# A nanobody against a bacterial plasmid stabilization protein

The starting design is a nanobody (VHH) that lays its three binding loops, the CDRs, across a mostly helical face of its target, a bacterial plasmid stabilization system protein. All structures and binding effects described here are computed, not measured.

Target sequence: MERVSYHRLARRELNEAAQYYESESPCLGAAFLDEVEHCTQAIANFPEAAPLITETIRRRLLLRFPYALLYTIKSDRVRVLAVMNLKRRPMYWVGRE

Starting design: QLQLVESGGGLVQAGGSLRLSCTASGFTITEGWFRQGPGKEREFVASISRVVGSPYYADSVKGRFTISRDNAKNTLYLQMNSLKSEDTAVYYCATSRLWLESPTDPNEWPYWGKGTRVTVSS

Structure prediction before any mutation:
């Protein structure tokens, strides 16, 4: 079983963000994906390092992009609920599991 | 323009091994291998996603084939062990700029290599 999984809507958000950045400049979408990949690995390795923003959801910020990974931990597994653009209204992802 | 270049095909005896490589020149999220045997339709072999690297395999190759990626070289690999005569095919790498939901369907893949031939002799 995978240690990390992505909610379907988080995958859609990742696809949309990566396509947007690549359309803005060559290699920018690839740079975005590199950061998301590194953040996903960091979450898998140290799932409790990022601060809680609700009773169960943690937020890990990307370094060079105005995005965050929102995730939960259950039974040693990480579930990424959102690839959140930080300029969006908070809590639009409530209800994802 | 995304370009895909396969290499590593050849003739090998049954039970032998080969390693295929595919170098991409552009942005990708989902990468995979398909094959087309004589008189057959193109079939899925394996796929991997760049972000979450859990590989997915066709049942016919599980335990014998390993898909992997070297991000620094932008290169996809297929290690093929315990080869059988039914593995004889032209092997194609394929990529998408999207995280695909149905990677087993060849119609989901917009970018394809030219293919590399693998022949497994008895």
């Amino acid at each position: 079983m995978e240690r990390v999984s992505y909610h379907r809507l988080a995958r859609r958000e990742l696809n949309e963000a990566a396509q947007y950045y690549e359309s803005e400049s060559p290699c920018l979408g690839a740079a975005f994906l590199d950061e998301v990949e590194h953040c996903t690995q960091a979450i898998a390795n140290f799932p409790e390092a990022a601060p809680l923003i609700t009773e169960t959801i943690r937020r890990r910020l990307l370094l060079r992009f105005p995005y965050a990974l929102l995730y939960t931990i259950k039974s040693d597994r990480v579930r990424v609920l959102a690839v959140m653009n930080l300029k969006r209204r908070p809590m639009y992802w409530v209800g994802r599991e | 323009q995304l370009q895909l270049v396969e290499s590593g095909g050849g003739l090998v005896q049954a039970g032998g091994s080969l390693r295929l490589s595919c170098t991409a020149s552009g942005f990708t999220i989902t990468e995979g291998w398909f094959r087309q045997g004589p008189g057959k339709e193109r079939e899925f072999v394996a796929s991997i996603s760049r972000v979450v690297g859990s590989p997915y395999y066709a049942d016919s190759v599980k335990g014998r084939f390993t898909i992997s990626r070297d991000n620094a070289k932008n290169t996809l690999y297929l290690q093929m062990n315990s080869l059988k005569s039914e593995d004889t095919a032209v092997y194609y790498c394929a990529t998408s700029r999207l995280w695909l939901e149905s990677p087993t369907d060849p119609n989901e893949w917009p970018y394809w290599g030219k293919g590399t031939r693998v022949t497994v002799s008895s």

Residues are numbered sequentially along each chain, not by an antibody scheme.

In the binder's CDR1, F27 rests on target A18, E22, G29, A30 and L33, and I29 leans on the same leucine. In CDR2, R50 forms a salt bridge with target D34, while V51, V52 and S54 meet target L14, Y6 and E2, respectively. Framework residue N71 hydrogen-bonds to target E37. In CDR3, R97 makes a backbone hydrogen bond to target Q19, and L98 touches target N15 and Q19. Binder W99 lies against target Y6, R11 and L14, with a backbone hydrogen bond to N15.

Each candidate is built on and compared with the template, meaning the best design so far.

## R50K and V51G

Q: What happens when CDR2 takes R50K and V51G together?

A: The result is a large predicted loss. In the template, R50 pairs with target D34 and V51 covers target L14, but the candidate cannot be placed on the target with confidence. Lysine keeps the charge without arginine's broad bonding tip, and glycine trades a nonpolar side chain for flexibility. Either mutation could be responsible, and neither is kept.

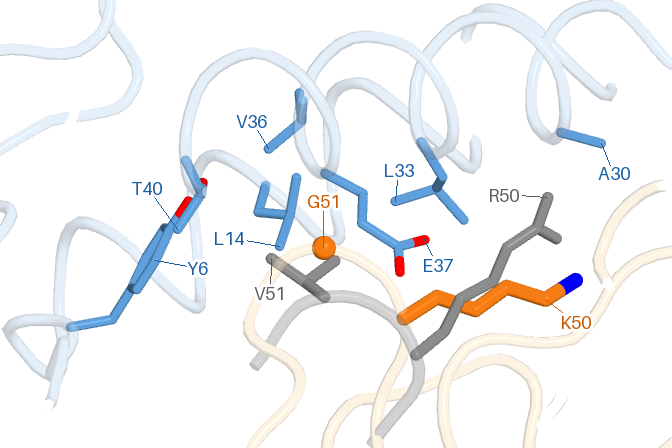
R50K and V51G, with old side chains in gray, new ones in orange and target residues, including L14, L33 and E37, in blue. These views use one predicted model apiece and draw its polar contacts as dashes; the text counts only contacts that most of the models share.

## S54T and W109F

Q: How does the design fare with S54T in CDR2 and W109F in CDR3?

A: Predicted affinity is higher, and both mutations enter the template. Threonine touches target E2 as serine does, and binder R50 gains contact with target L33. Neither aromatic residue at binder position 109 holds a lasting contact with the target. The pair may subtly adjust the loops, but their effects cannot be separated.

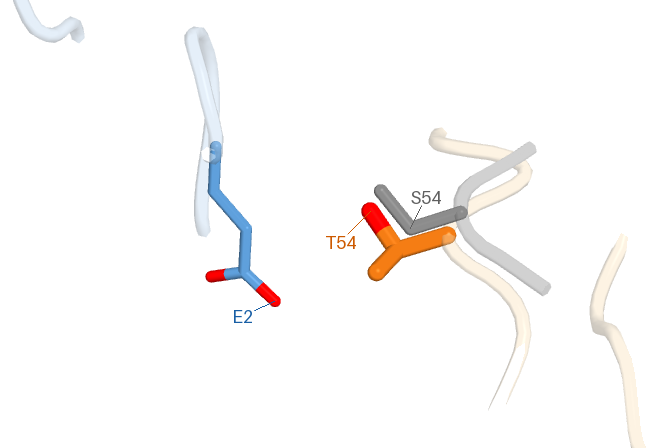
S54T beside target E2.

## R97Q and E101Q

Q: What if R97Q and E101Q replace two CDR3 charges with glutamine?

A: The pair is predicted to be harmless but brings no gain, so the template stays. Binder Q97 retains the backbone hydrogen bond to target Q19, and Q101 still lies against target R8. Neither contact is a salt bridge, which may be why neutral side chains serve.

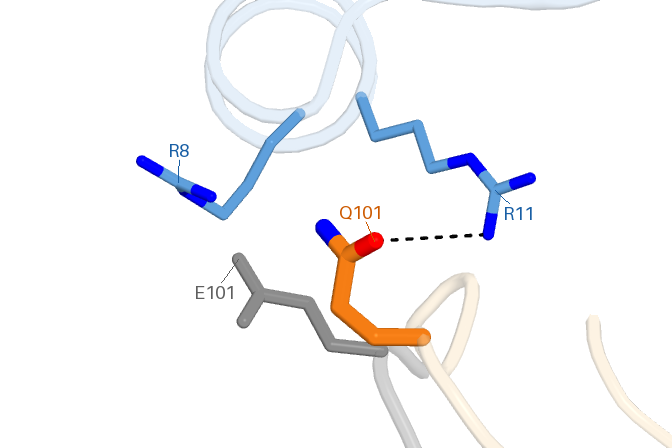
E101Q with target R8 and R11.

## F27L

Q: What does F27L, which removes an aromatic ring from CDR1, do?

A: It is expected to help and is carried forward. Leucine keeps the contacts with target A18, A30 and L33, gives up G29 and picks up E22. Binder L98 meanwhile loses touch with target Q19. A branched aliphatic side chain may fit this patch of alanines and leucine better than a flat ring does.

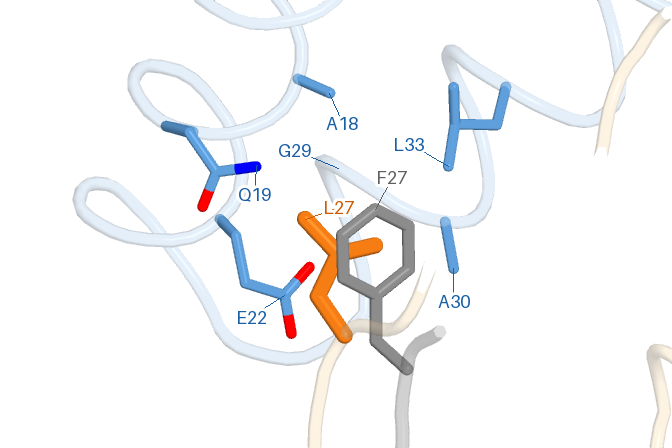
F27L among target A18, E22, G29, A30 and L33.

## L100D

Q: How does L100D, which puts an acid into CDR3, compare?

A: It is expected to hurt badly and is dropped. Binder L100 only grazes target R11, and aspartate makes no lasting contact. Around it, binder E101 shifts from target R8 to R11, R50 loses a salt bridge to target E37, and V51 leaves target T40. The cost seems indirect, perhaps from a change in how the loop seats the binder.

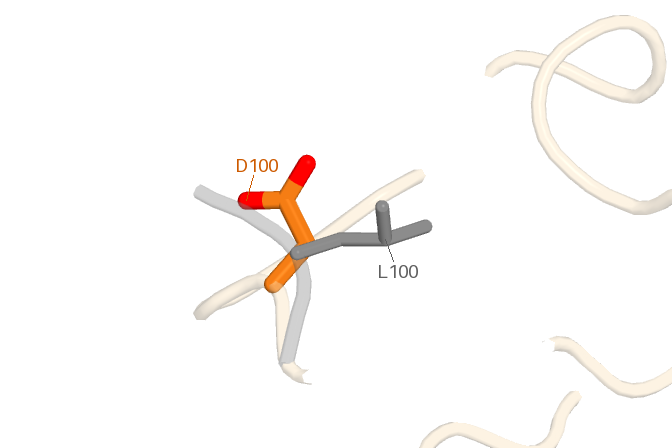
L100D, with no target residue near enough to show.

## R97K

Q: Does R97K, one positive residue for another in CDR3, change anything?

A: Predicted affinity is about the same, and the template keeps arginine. The hydrogen bond to target Q19 survives, as suits a bond made through the backbone. Binder T54 adds a hydrogen bond to target E2 without evident benefit.

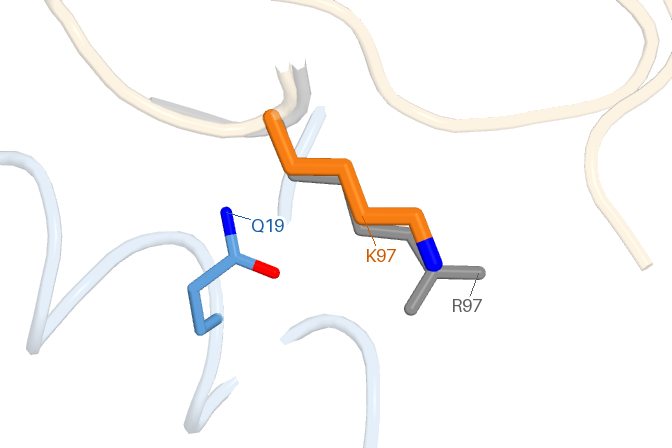
R97K next to target Q19.

## E31M

Q: What comes of E31M, at the end of CDR1?

A: It brings a predicted gain and joins the template. Neither side chain steadily touches the target. Elsewhere, binder T54 gains a hydrogen bond to target E2, L98 regains target Q19, and V51 loses target T40. These shifts do not clearly explain the result. In nanobodies this position commonly faces the core, so methionine may support the loop better than a charged glutamate.

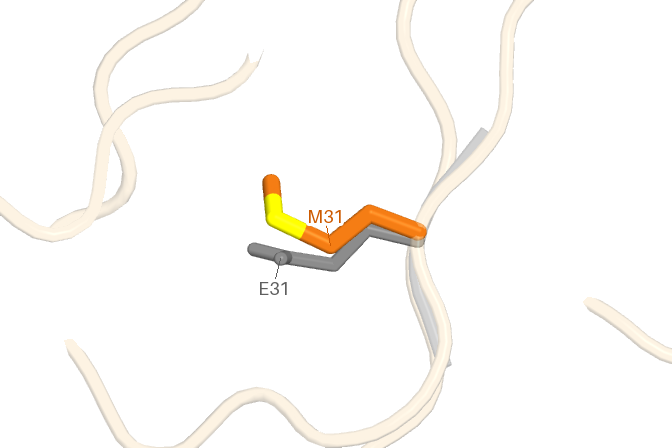
E31M, with no target residue within drawing range.

## W99V

Q: What is the effect of W99V in CDR3?

A: Predicted affinity is far lower, so tryptophan stays. Valine keeps the backbone hydrogen bond to target N15 and touches R11 and N15, but no longer reaches target Y6 or L14. Leaving that nonpolar patch without the broad indole ring is the likely cost.

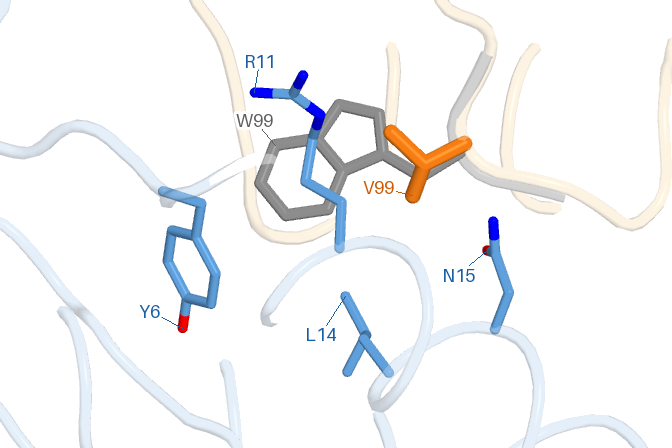
W99V facing target Y6, R11, L14 and N15.

## L100F

Q: And L100F, a larger nonpolar side chain in CDR3?

A: This mutation is predicted to be very harmful and is not kept. In the current template, L100 makes a backbone hydrogen bond to target R11, whereas phenylalanine has no stable contact. Its binder neighbors also let go, L98 of target Q19 and E101 of target R8. Since aspartate also fares poorly, leucine's particular shape may be what holds the loop in position.

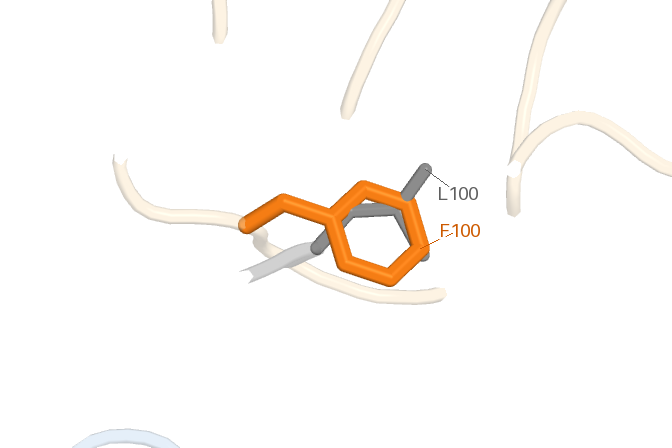
L100F, with no target residue close enough to appear.

## L100D with M31 in place

Q: How does L100D behave now that the template carries M31?

A: Again there is a large predicted loss, and leucine remains. The backbone hydrogen bond to target R11 fades to a faint touch. Binder L98 and E101 lose target Q19 and R8, respectively, and R50 loses its salt bridge to target E37. New hydrogen bonds, from binder R50 to the target A30 backbone and from binder Y56 to target E2, apparently do not compensate.

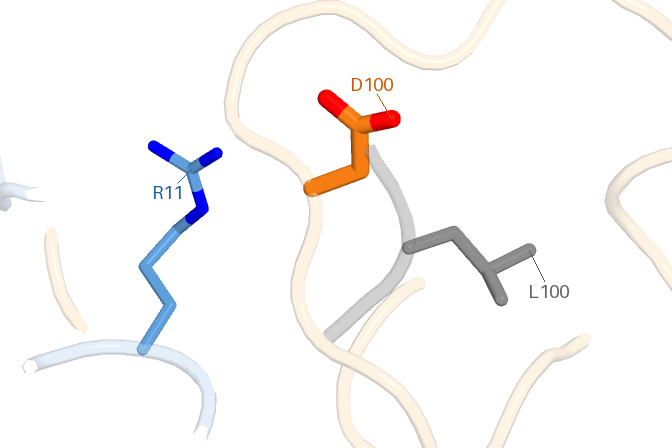
L100D near target R11.

## R50H

Q: What does R50H do to the CDR2 part of the interface?

A: It is expected to hurt greatly, leaving the template unchanged. Histidine still touches target L33, but a hydrogen bond to D34 replaces arginine's salt bridges to target D34 and E37. A short, mostly neutral ring is probably a poor partner for acids lying a helical turn apart.

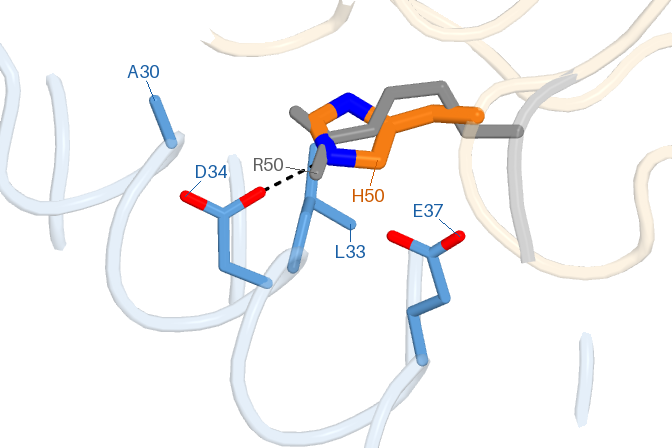
R50H with target A30, L33, D34 and E37.

## T54S and W99F

Q: How do T54S in CDR2 and W99F in CDR3 perform together?

A: Predicted affinity is much lower, and neither is adopted. Serine loses the hydrogen bond to target E2 and only brushes it. Phenylalanine keeps all of tryptophan's partners, though with a smaller ring. Binder R50 gains target A30 but loses its salt bridge to E37, and binder L98 loses target Q19. The damage cannot be assigned to one mutation.

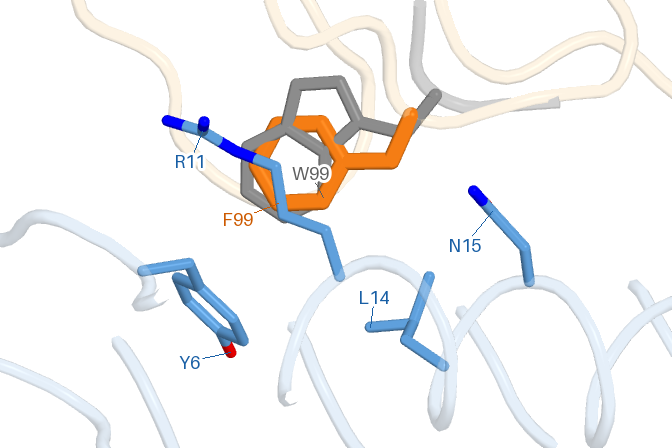
W99F against target Y6, R11, L14 and N15.

## V52N and R97Y

Q: What follows from V52N in CDR2 combined with R97Y in CDR3?

A: The combination is predicted to be very harmful and is set aside. Where valine touches only target Y6, asparagine also meets V4 and T40, hydrogen-bonds to the V4 backbone and makes a backbone hydrogen bond to target E37. Binder Y97, however, loses the backbone bond to target Q19. Binder V51 trades target Y6 for L33, R50 loses its salt bridge to target E37, and T54 loses its hydrogen bond to target E2. Whichever mutation is responsible, a busier contact at one position need not improve the whole.

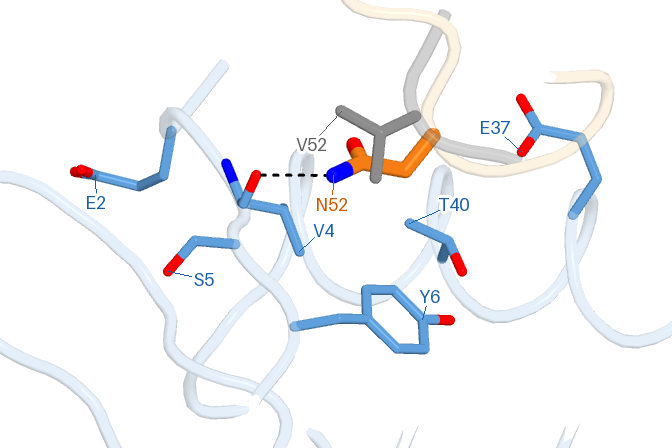
V52N amid target V4, Y6, E37 and T40.

## I29P

Q: What happens when I29P places proline in CDR1?

A: A large predicted loss follows, so isoleucine is retained. Proline still touches target L33, but binder R50 and N71 lose their bonds to target E37, and L98 leaves target Q19. New contacts join binder L27, V51 and V52 to target G29, L33 and E37, respectively. Proline restricts the backbone and lacks an amide hydrogen, so it may reshape the loop and shift its neighbors.

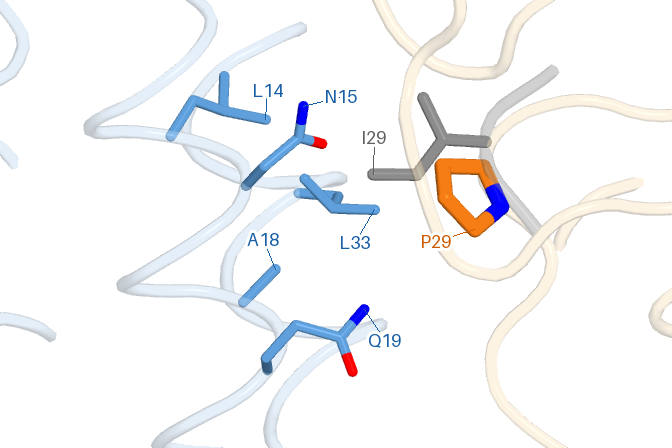
I29P near target L14, A18 and L33.

## W99H

Q: How does W99H, a smaller and more polar ring in CDR3, fare?

A: It is expected to hurt severely and is discarded. Tryptophan covers target Y6, R11 and L14, while the histidine candidate yields no reliable binding arrangement to compare. Too little nonpolar surface is a plausible cause.

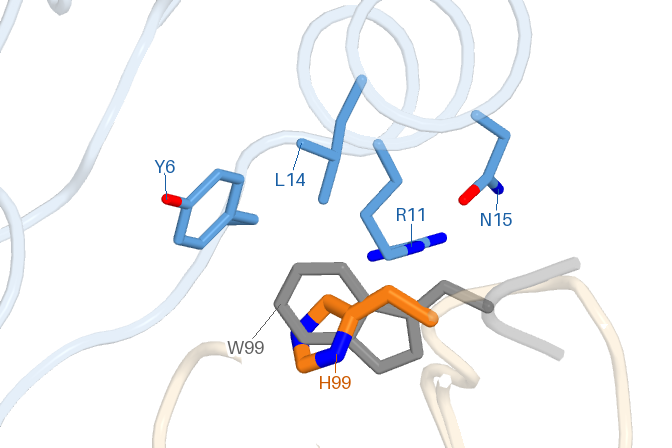
W99H with target Y6, R11, L14 and N15.

## R50W

Q: What about R50W, which puts a bulky aromatic residue in CDR2?

A: Predicted affinity is far lower, and arginine stays. Tryptophan lies against target A30, L33 and E37 but cannot form the salt bridges, and binder T54 loses its hydrogen bond to target E2. Together with R50H, this suggests that surface contact cannot replace arginine's pairing with the acids.

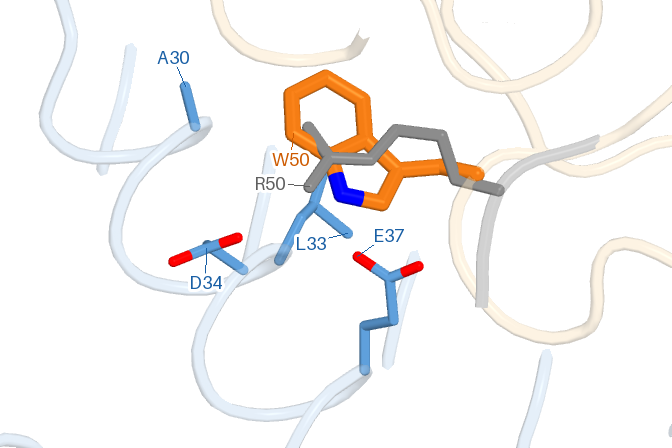
R50W alongside target A30, L33, D34 and E37.

## W99L

Q: Where does W99L, an aliphatic replacement in CDR3, leave the design?

A: It gives a predicted loss, milder than with valine or histidine, and is not carried forward. Leucine still reaches target Y6, R11 and L14, but its backbone hydrogen bond moves from target N15 to R11. Binder R50 and N71 lose their bonds to target E37 as R50 gains target A30. Binder L27 gains target G29, and L98 loses target Q19. Leucine seems to replace only part of the indole's nonpolar cover.

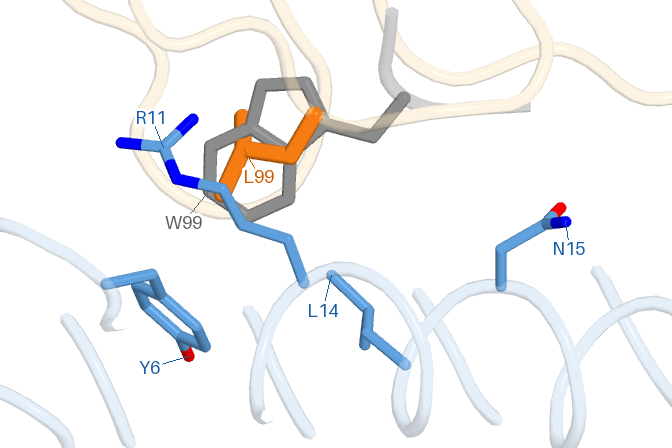
W99L beside target Y6, R11, L14 and N15.

## L27Q

Q: What does L27Q, a polar side chain in CDR1, bring?

A: It is predicted to be harmful, so the template keeps leucine. Glutamine touches target A30 and L33 but loses A18 and E22, and binder R97 loses its backbone hydrogen bond to target Q19. An amide probably suits this largely nonpolar patch less well than leucine does.

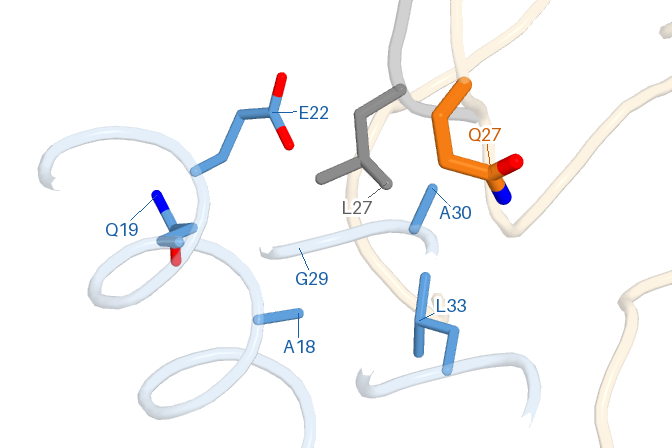
L27Q among target A18, Q19, E22, A30 and L33.

## The final design and what the target wants

The best design overall is the template formed at the E31M step. It carries F27L, E31M, S54T and W109F, and its predicted affinity is far higher than that of the start, with a confidently modelled interface.

Final sequence: QLQLVESGGGLVQAGGSLRLSCTASGLTITMGWFRQGPGKEREFVASISRVVGTPYYADSVKGRFTISRDNAKNTLYLQMNSLKSEDTAVYYCATSRLWLESPTDPNEFPYWGKGTRVTVSS

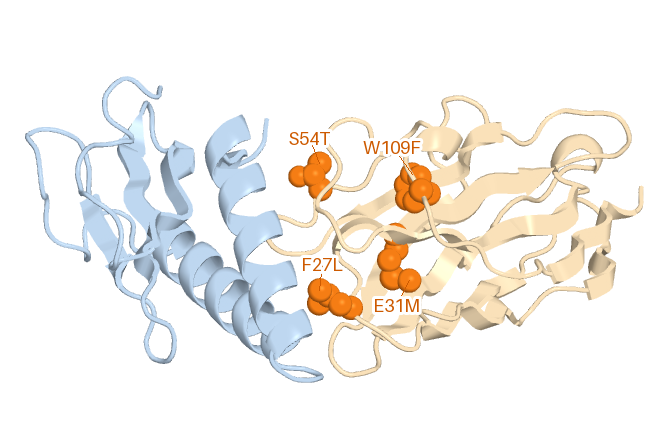
The final complex, with the target in pale blue, the binder in pale orange and side chains that differ from the start as orange spheres.

The predictions favor an interface anchored by binder W99, spread over target Y6, R11 and L14, and binder R50, paired with target D34 and E37. Around these they favor aliphatic binder residues: L27 on target A18, E22 and A30, I29 on target L33, and V51 and V52 by target Y6, although the valines are only changed alongside other mutations.

Positions with little side-chain contact also count. The predictions prefer leucine at binder position 100 and methionine at 31, possibly for loop shape, and T54 and F109 as a pair. Binder position 97, which bonds through its backbone, accepts lysine, or glutamine together with E101Q.

The changes predicted to be worth avoiding in the binder are a smaller side chain at 99, histidine or tryptophan at 50, proline at 29, glutamine at 27, and aspartate or phenylalanine at 100. Many unfavorable candidates lose the salt bridge from binder R50 to target E37 even when mutated elsewhere, so that contact is worth checking after any change.